Client: A phenylalanine on one of the target's helices is the centerpiece of this site. The target is a TfoX C-terminal domain-containing protein from Methanimicrococcus, possibly just one domain of it, and the binder is a 67-residue minibinder.

Target: MGCCKKKIQNQNAERKQNTESKQNALSAEIEKLEDMPNIGKVVAEKLREVGIETPDQLRAAGSREALLRLRERDSGACLSMLCGLEGAICGVRWHDLPEETKAELKFFHKNLE

Starting binder: QSLSEKKRIARILIRLILILRRYLRRGGGAGAPVAEELIRLLRRLLSRVMREVVAMEREREEAAHHQ

Backbone model:
């Protein structure tokens, strides 16, 4: 028990320190929405205005939920933005999304009116 | 079930989601947790129906091409 506690505490401290050093050096570039594919500064700012501030929050919300929030604040949320959000979540450029996925997004967007 | 019927179901699901979101934006009150749960369910159903719609459209296009 004492040896395991020492090891666990040491590993936690090392991981925490290591993580904090990497976060401090790279956090603005790695943990920002703008670091995701298809997400530029304008879209990232709009997402933050609707409570989606991090890549993990965007992944949790999903592309459709994110678009609905954006639409409710700005009627100009378009299909290319929806495809860009889905691509960002999937880690790919939007034109690399499967055709079935693009068709589903197009149908969803068309029926928001 | 026809492609047209599945598209109608998908449109209804989208409309219901929009109605529930409007309810939540207006405060929702005591119904908010239920509305949020319904939205999650409707989104799952919509995803399934949309995969079926896309698959049926592909099959229809291939059948028309072979004619």

Consultant: That is target F107, touched by both binder helices. Nearby on the target are hydrophobic F108, L68 and L112, acidic E65, E72, E100 and E104, and basic R64. All structures and binding effects here are computed estimates, untested by experiment.

Client: The starting binder is our template until a mutant beats it. In its first helix, A10 rests on target F107 and R25 forms a salt bridge with target E72. Could A10G with R25W boost binding?

Consultant: No, predicted binding drops sharply. G10 hardly reaches F107, and W25 lies against E72 without pairing charges. Either loss could matter, and glycine also tends to destabilize helices.

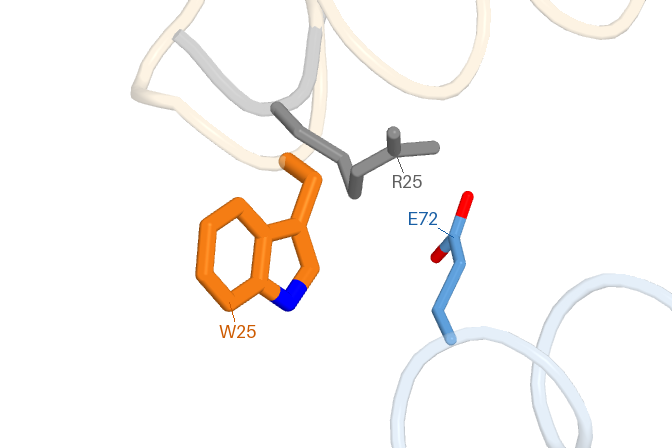
R25W beside target E72, with the old side chain gray, the new one orange and target residues blue. Only one of the repeated predictions is pictured each time, with dashes for its possible hydrogen bonds; the description keeps to bonds found in a majority of the models.

Client: R11 touches target F107 and N111, while L46, in the second helix, touches target F108. How do you rate R11N with L46I?

Consultant: Very harmful, most likely, as modeled. No reliable bound structure emerges. Asparagine has less reach and isoleucine branches closer to the backbone, so either might spoil the fit around the aromatics.

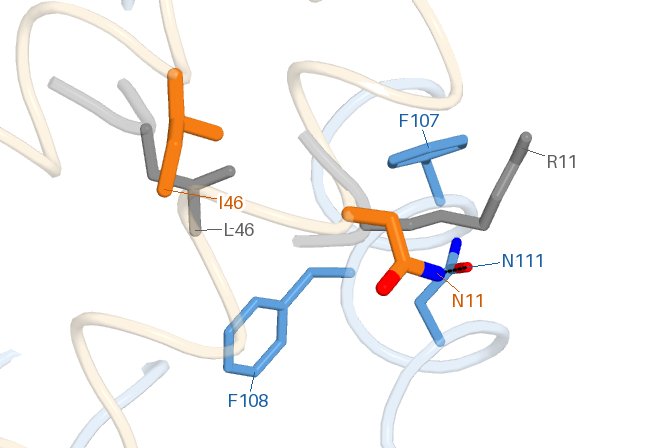
R11N and L46I with target F107, F108 and N111.

Client: I14 lies against target F107, F108 and N111, sharing part of R11's patch. Does R11G with I14A weaken binding?

Consultant: Yes, greatly, the predictions say, and the binder's placement becomes uncertain. Trimming both side chains probably leaves too little to cover that patch.

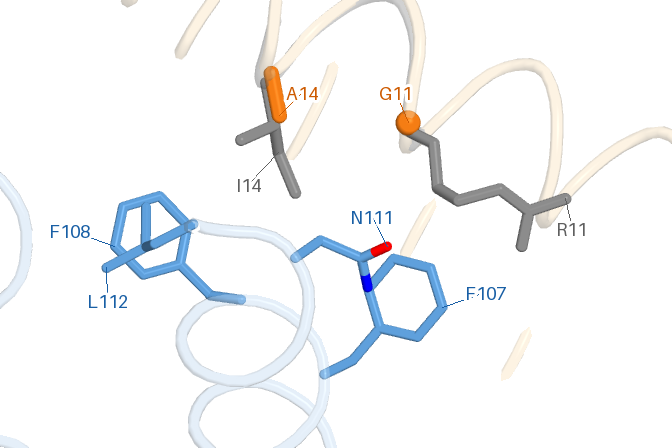
I14A and R11G, laid onto the template's pose, with target F107, F108, N111 and L112.

Client: M50, in the second helix, sits against target E104 and F107. Is M50E harmful or helpful alongside R11K, at the position touching F107 and N111?

Consultant: Helpful, by prediction, so this becomes the template. K11 keeps only N111. E50 retains methionine's contacts and adds a salt bridge to target R64, while binder V53 replaces I14 against F107. The bridge is a plausible reason, though neither change is tried alone.

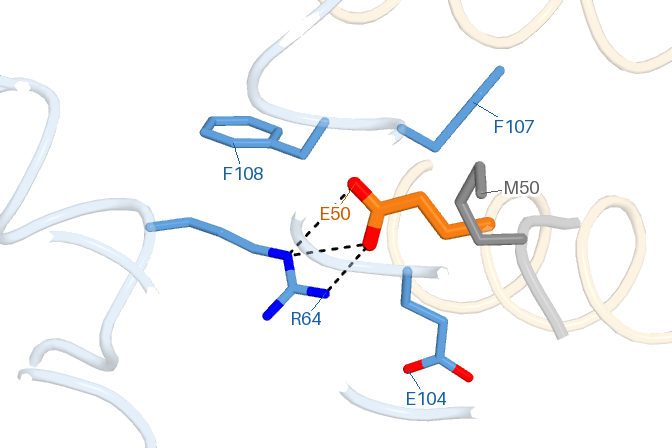
M50E among target R64, E104, F107 and F108.

Client: R21, in the first helix, forms salt bridges with target E65 and E72, and E50 pairs with R64. True or false: R21E with E50D would outperform the template.

Consultant: False, it is expected to fall far short, with no dependable pose. E21 would face two acids, and the shorter D50 may struggle to reach R64.

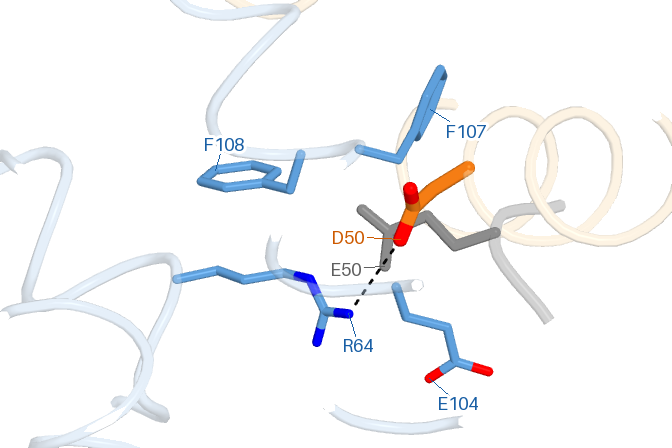
E50D with target R64, E104, F107 and F108.

Client: R15 has no lasting target contact, and R43, in the second helix, only grazes target E65. With R15Q and R43Q, is binding tightened or loosened?

Consultant: Tightened, by the look of the models, and both changes join the template. Q15 stays clear, Q43 brushes target R64, E65 and L68, and binder R51 now meets E104. These contacts explain little. Shedding positive charge near R64 might help.

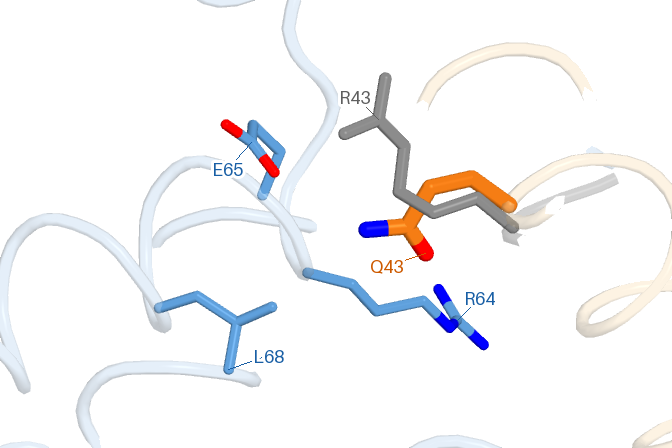
R43Q near target R64, E65 and L68.

Client: K11 touches target N111, and V54, in the second helix, rests on target A103 and E104. Could K11E with V54A boost binding?

Consultant: No, it is predicted to reduce binding substantially. Both new residues merely skim the target, and binder E50 leaves F107. Lost packing may outweigh a new hydrogen bond from binder Q15 to the backbone of N111.

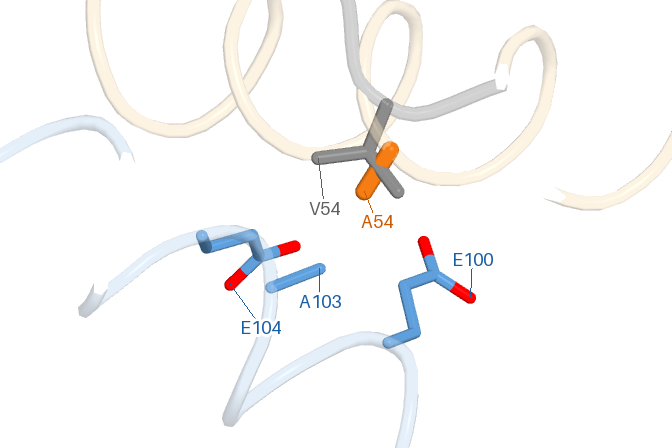
V54A with target E100, A103 and E104.

Client: L18, in the first helix, contacts target L68, and R25 pairs with E72. What is your rating of L18F with R25M?

Consultant: Strongly harmful, by prediction, and no convincing complex forms. The ring may crowd leucine's space, while methionine, like tryptophan earlier, cannot make the salt bridge.

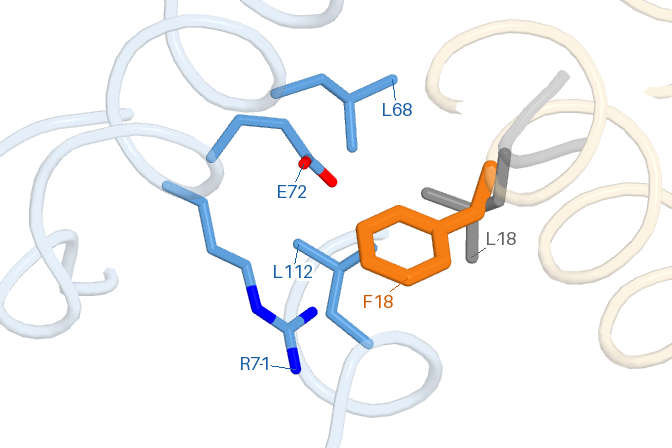
L18F among target L68, R71, E72 and L112.

Client: R21 bridges target E65 and E72, and Q43 lightly touches R64, E65 and L68. Does R21E with Q43M weaken binding?

Consultant: Yes, it is predicted to. M43 settles against R64 and E65, while E21 touches L68 and brings its negative charge close to E65. Binder R22 takes over the E72 bridge from R25. Repulsion at position 21 is a reasonable suspect.

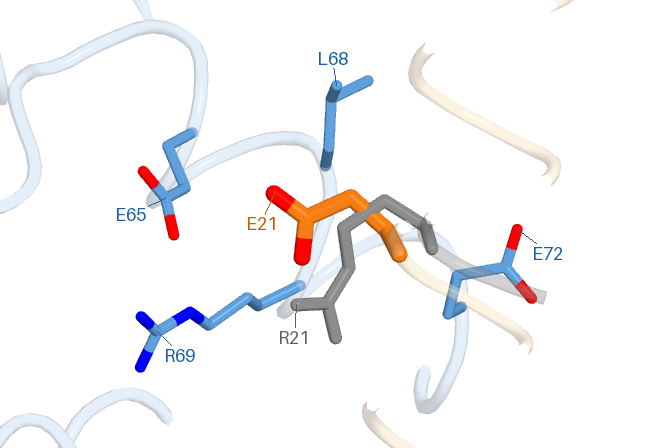
R21E with target E65, L68, R69 and E72.

Client: V54 rests on target A103 and E104, and R58, a turn further along, pairs with target E100. Harmful or helpful: V54N with R58N?

Consultant: Very harmful, the models suggest. N54 shifts to E100, N58 barely reaches it, and binder E50 loses F107. Hydrogen bonds gained elsewhere apparently cannot replace valine's packing and arginine's salt bridge.

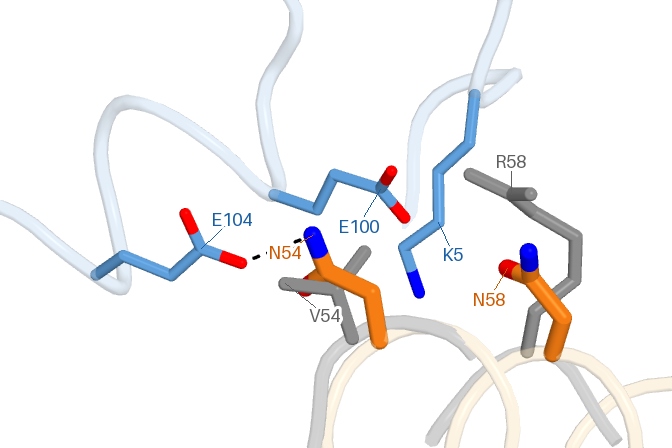
V54N and R58N, with the old binder laid onto the new pose, near target K5, E100 and E104.

Client: R21 pairs with both target E65 and E72, and R51, in the second helix, lies on target E104. True or false: R21K with R51Y would beat the template.

Consultant: False, it is expected to underperform. K21 bridges E65 and touches L68 but loses E72, and Y51 scarcely meets E104. Charge alone may not suffice at 21, where arginine's broad tip can span both acids.

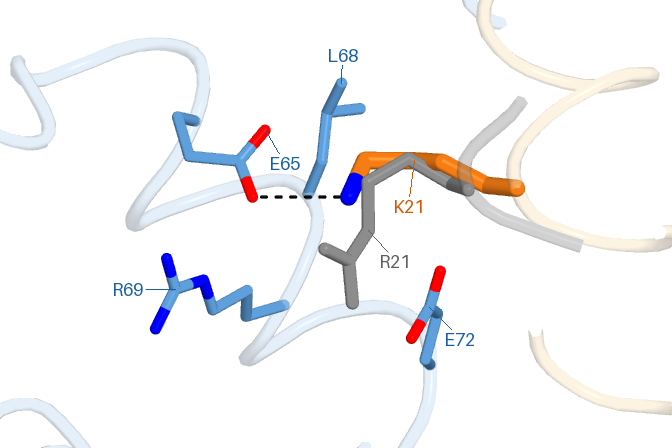
R21K with target E65, L68, R69 and E72.

Client: A10 sits on target F107, and K11 on N111. Do A10F and K11S tighten or loosen binding?

Consultant: They loosen it, going by the prediction. F10 reaches F107, F108 and N111, but S11 hardly touches N111. Binder E50 loses F107 and R58 loses its E100 bridge, so the added bulk may disturb the second helix's seating.

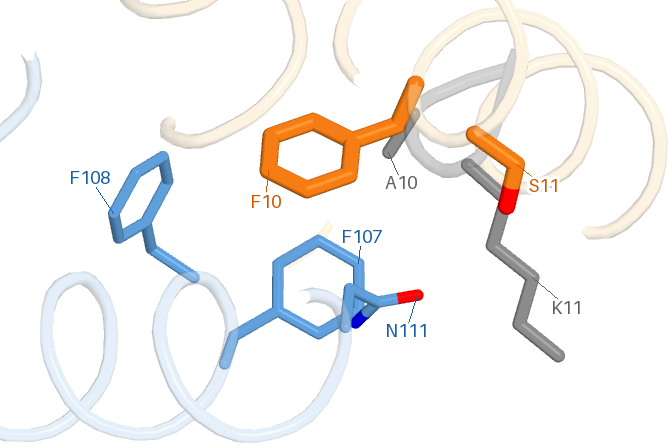
A10F and K11S with target F107, F108 and N111.

Client: Take R21, between target E65 and E72, and R51, on E104. Could R21E with R51M improve binding?

Consultant: No, computed binding falls severely, and no trustworthy pose remains. Both changes remove positive charge near target acids, and E21 probably adds repulsion.

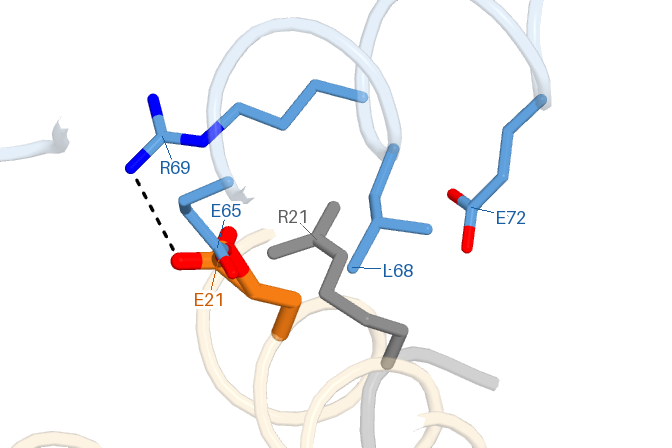
R21E near target E65, L68, R69 and E72.

Client: At those same positions, with the same acidic partners, how would you rate R21D with R51N?

Consultant: Very harmful, the predictions indicate, and the placement is again unresolved. Aspartate is shorter than glutamate but presumably brings the same charge mismatch. N51 may contribute too.

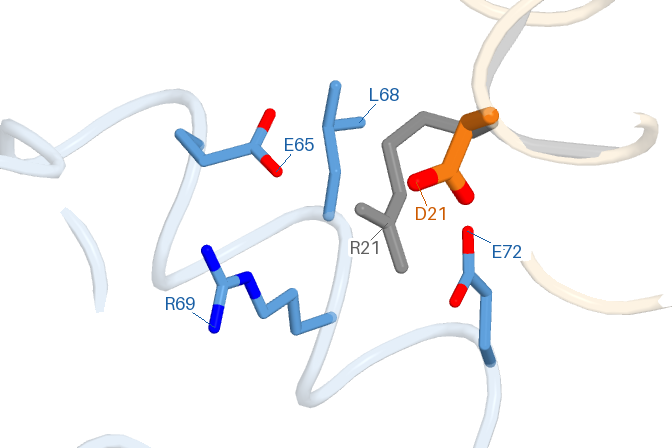
R21D, laid onto the template's pose, with target E65, L68, R69 and E72.

Client: Q43 brushes target R64, E65 and L68, and S47, a turn along, grazes target M1 and R64. Does Q43F with S47R weaken binding?

Consultant: No, it strengthens predicted binding, making this the template. F43 lies against R64, E65 and F108, and R47 rests on R64 despite their like charges. The ring plausibly extends the hydrophobic patch enough to offset lost contacts at binder K11 and R51, but the credit belongs to the pair.

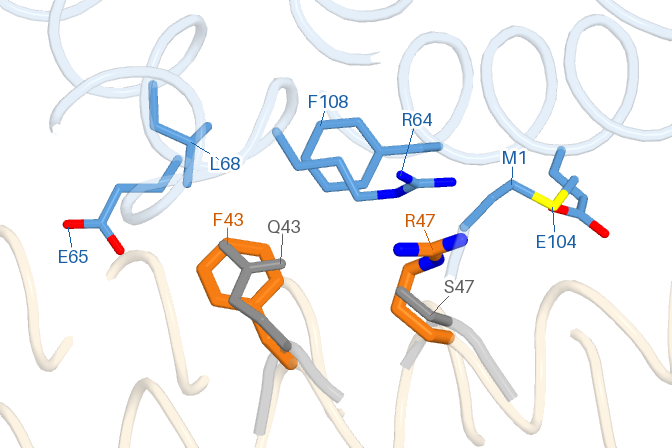
Q43F and S47R with target M1, R64, E65, L68, E104 and F108.

Client: In the second helix, V49 has no persistent target contact and V53 touches target F107. Is V49T with V53I harmful or helpful?

Consultant: Neither, as modeled, so the template stays. T49 remains off the interface, and I53 keeps the F107 contact while binder E50 loses its own. Such conservative changes probably alter the fit little.

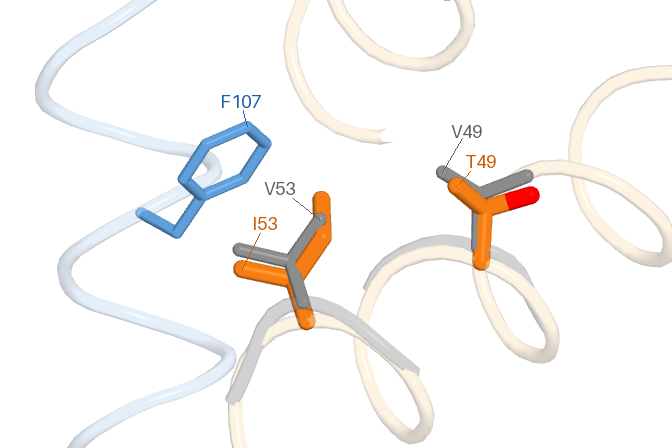
V53I and V49T with target F107.

Client: A10 rests on target F107, and R51 now only skims E104. True or false: A10P with R51D would outperform the template.

Consultant: False, it is expected to do far worse. P10 still touches F107, but proline tends to disrupt helices. D51 puts negative charge near E104, which gains a bridge to binder R47 and loses its packing with E50. Either change could be responsible.

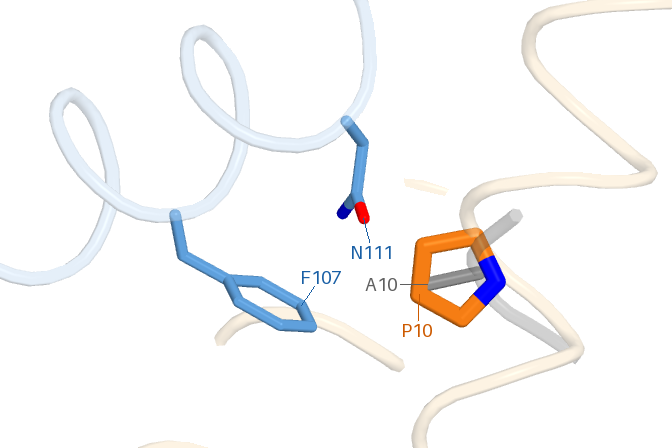
A10P with target F107 and N111.

Client: Which design is best overall?

Consultant: The one carrying R11K, R15Q, R43F, S47R and M50E. It is predicted to bind far better than the start, and its interface is modeled with confidence.

Final binder: QSLSEKKRIAKILIQLILILRRYLRRGGGAGAPVAEELIRLLFRLLRRVEREVVAMEREREEAAHHQ

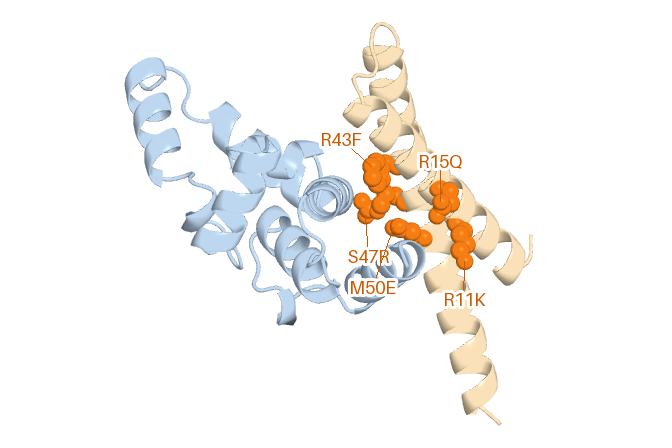
The final complex, with the target pale blue, the binder pale orange and side chains that differ from the start as orange spheres.

Client: What does this target want from a binder?

Consultant: Every mutant pairs two changes, so single-position lessons are inferences. The predictions favor close packing around the target's phenylalanines: binder K7, a small A10 and valine or isoleucine at 53 against F107, with I14, L46 and an aromatic at 43 against F108. Binder L18 covers target L68 and L112, and V54 covers A103 and E104.

Around that core, they favor arginines at binder 21 and 25 facing target E65 and E72, and glutamate at 50 reaching R64. Arginine at 47 is accepted alongside F43, and a long basic side chain seems to suit 11. They disfavor acids at 21 or 51, glycine or proline at 10, extra bulk at 10 or 18, and smaller or polar replacements for the hydrophobic residues at 14 and 54.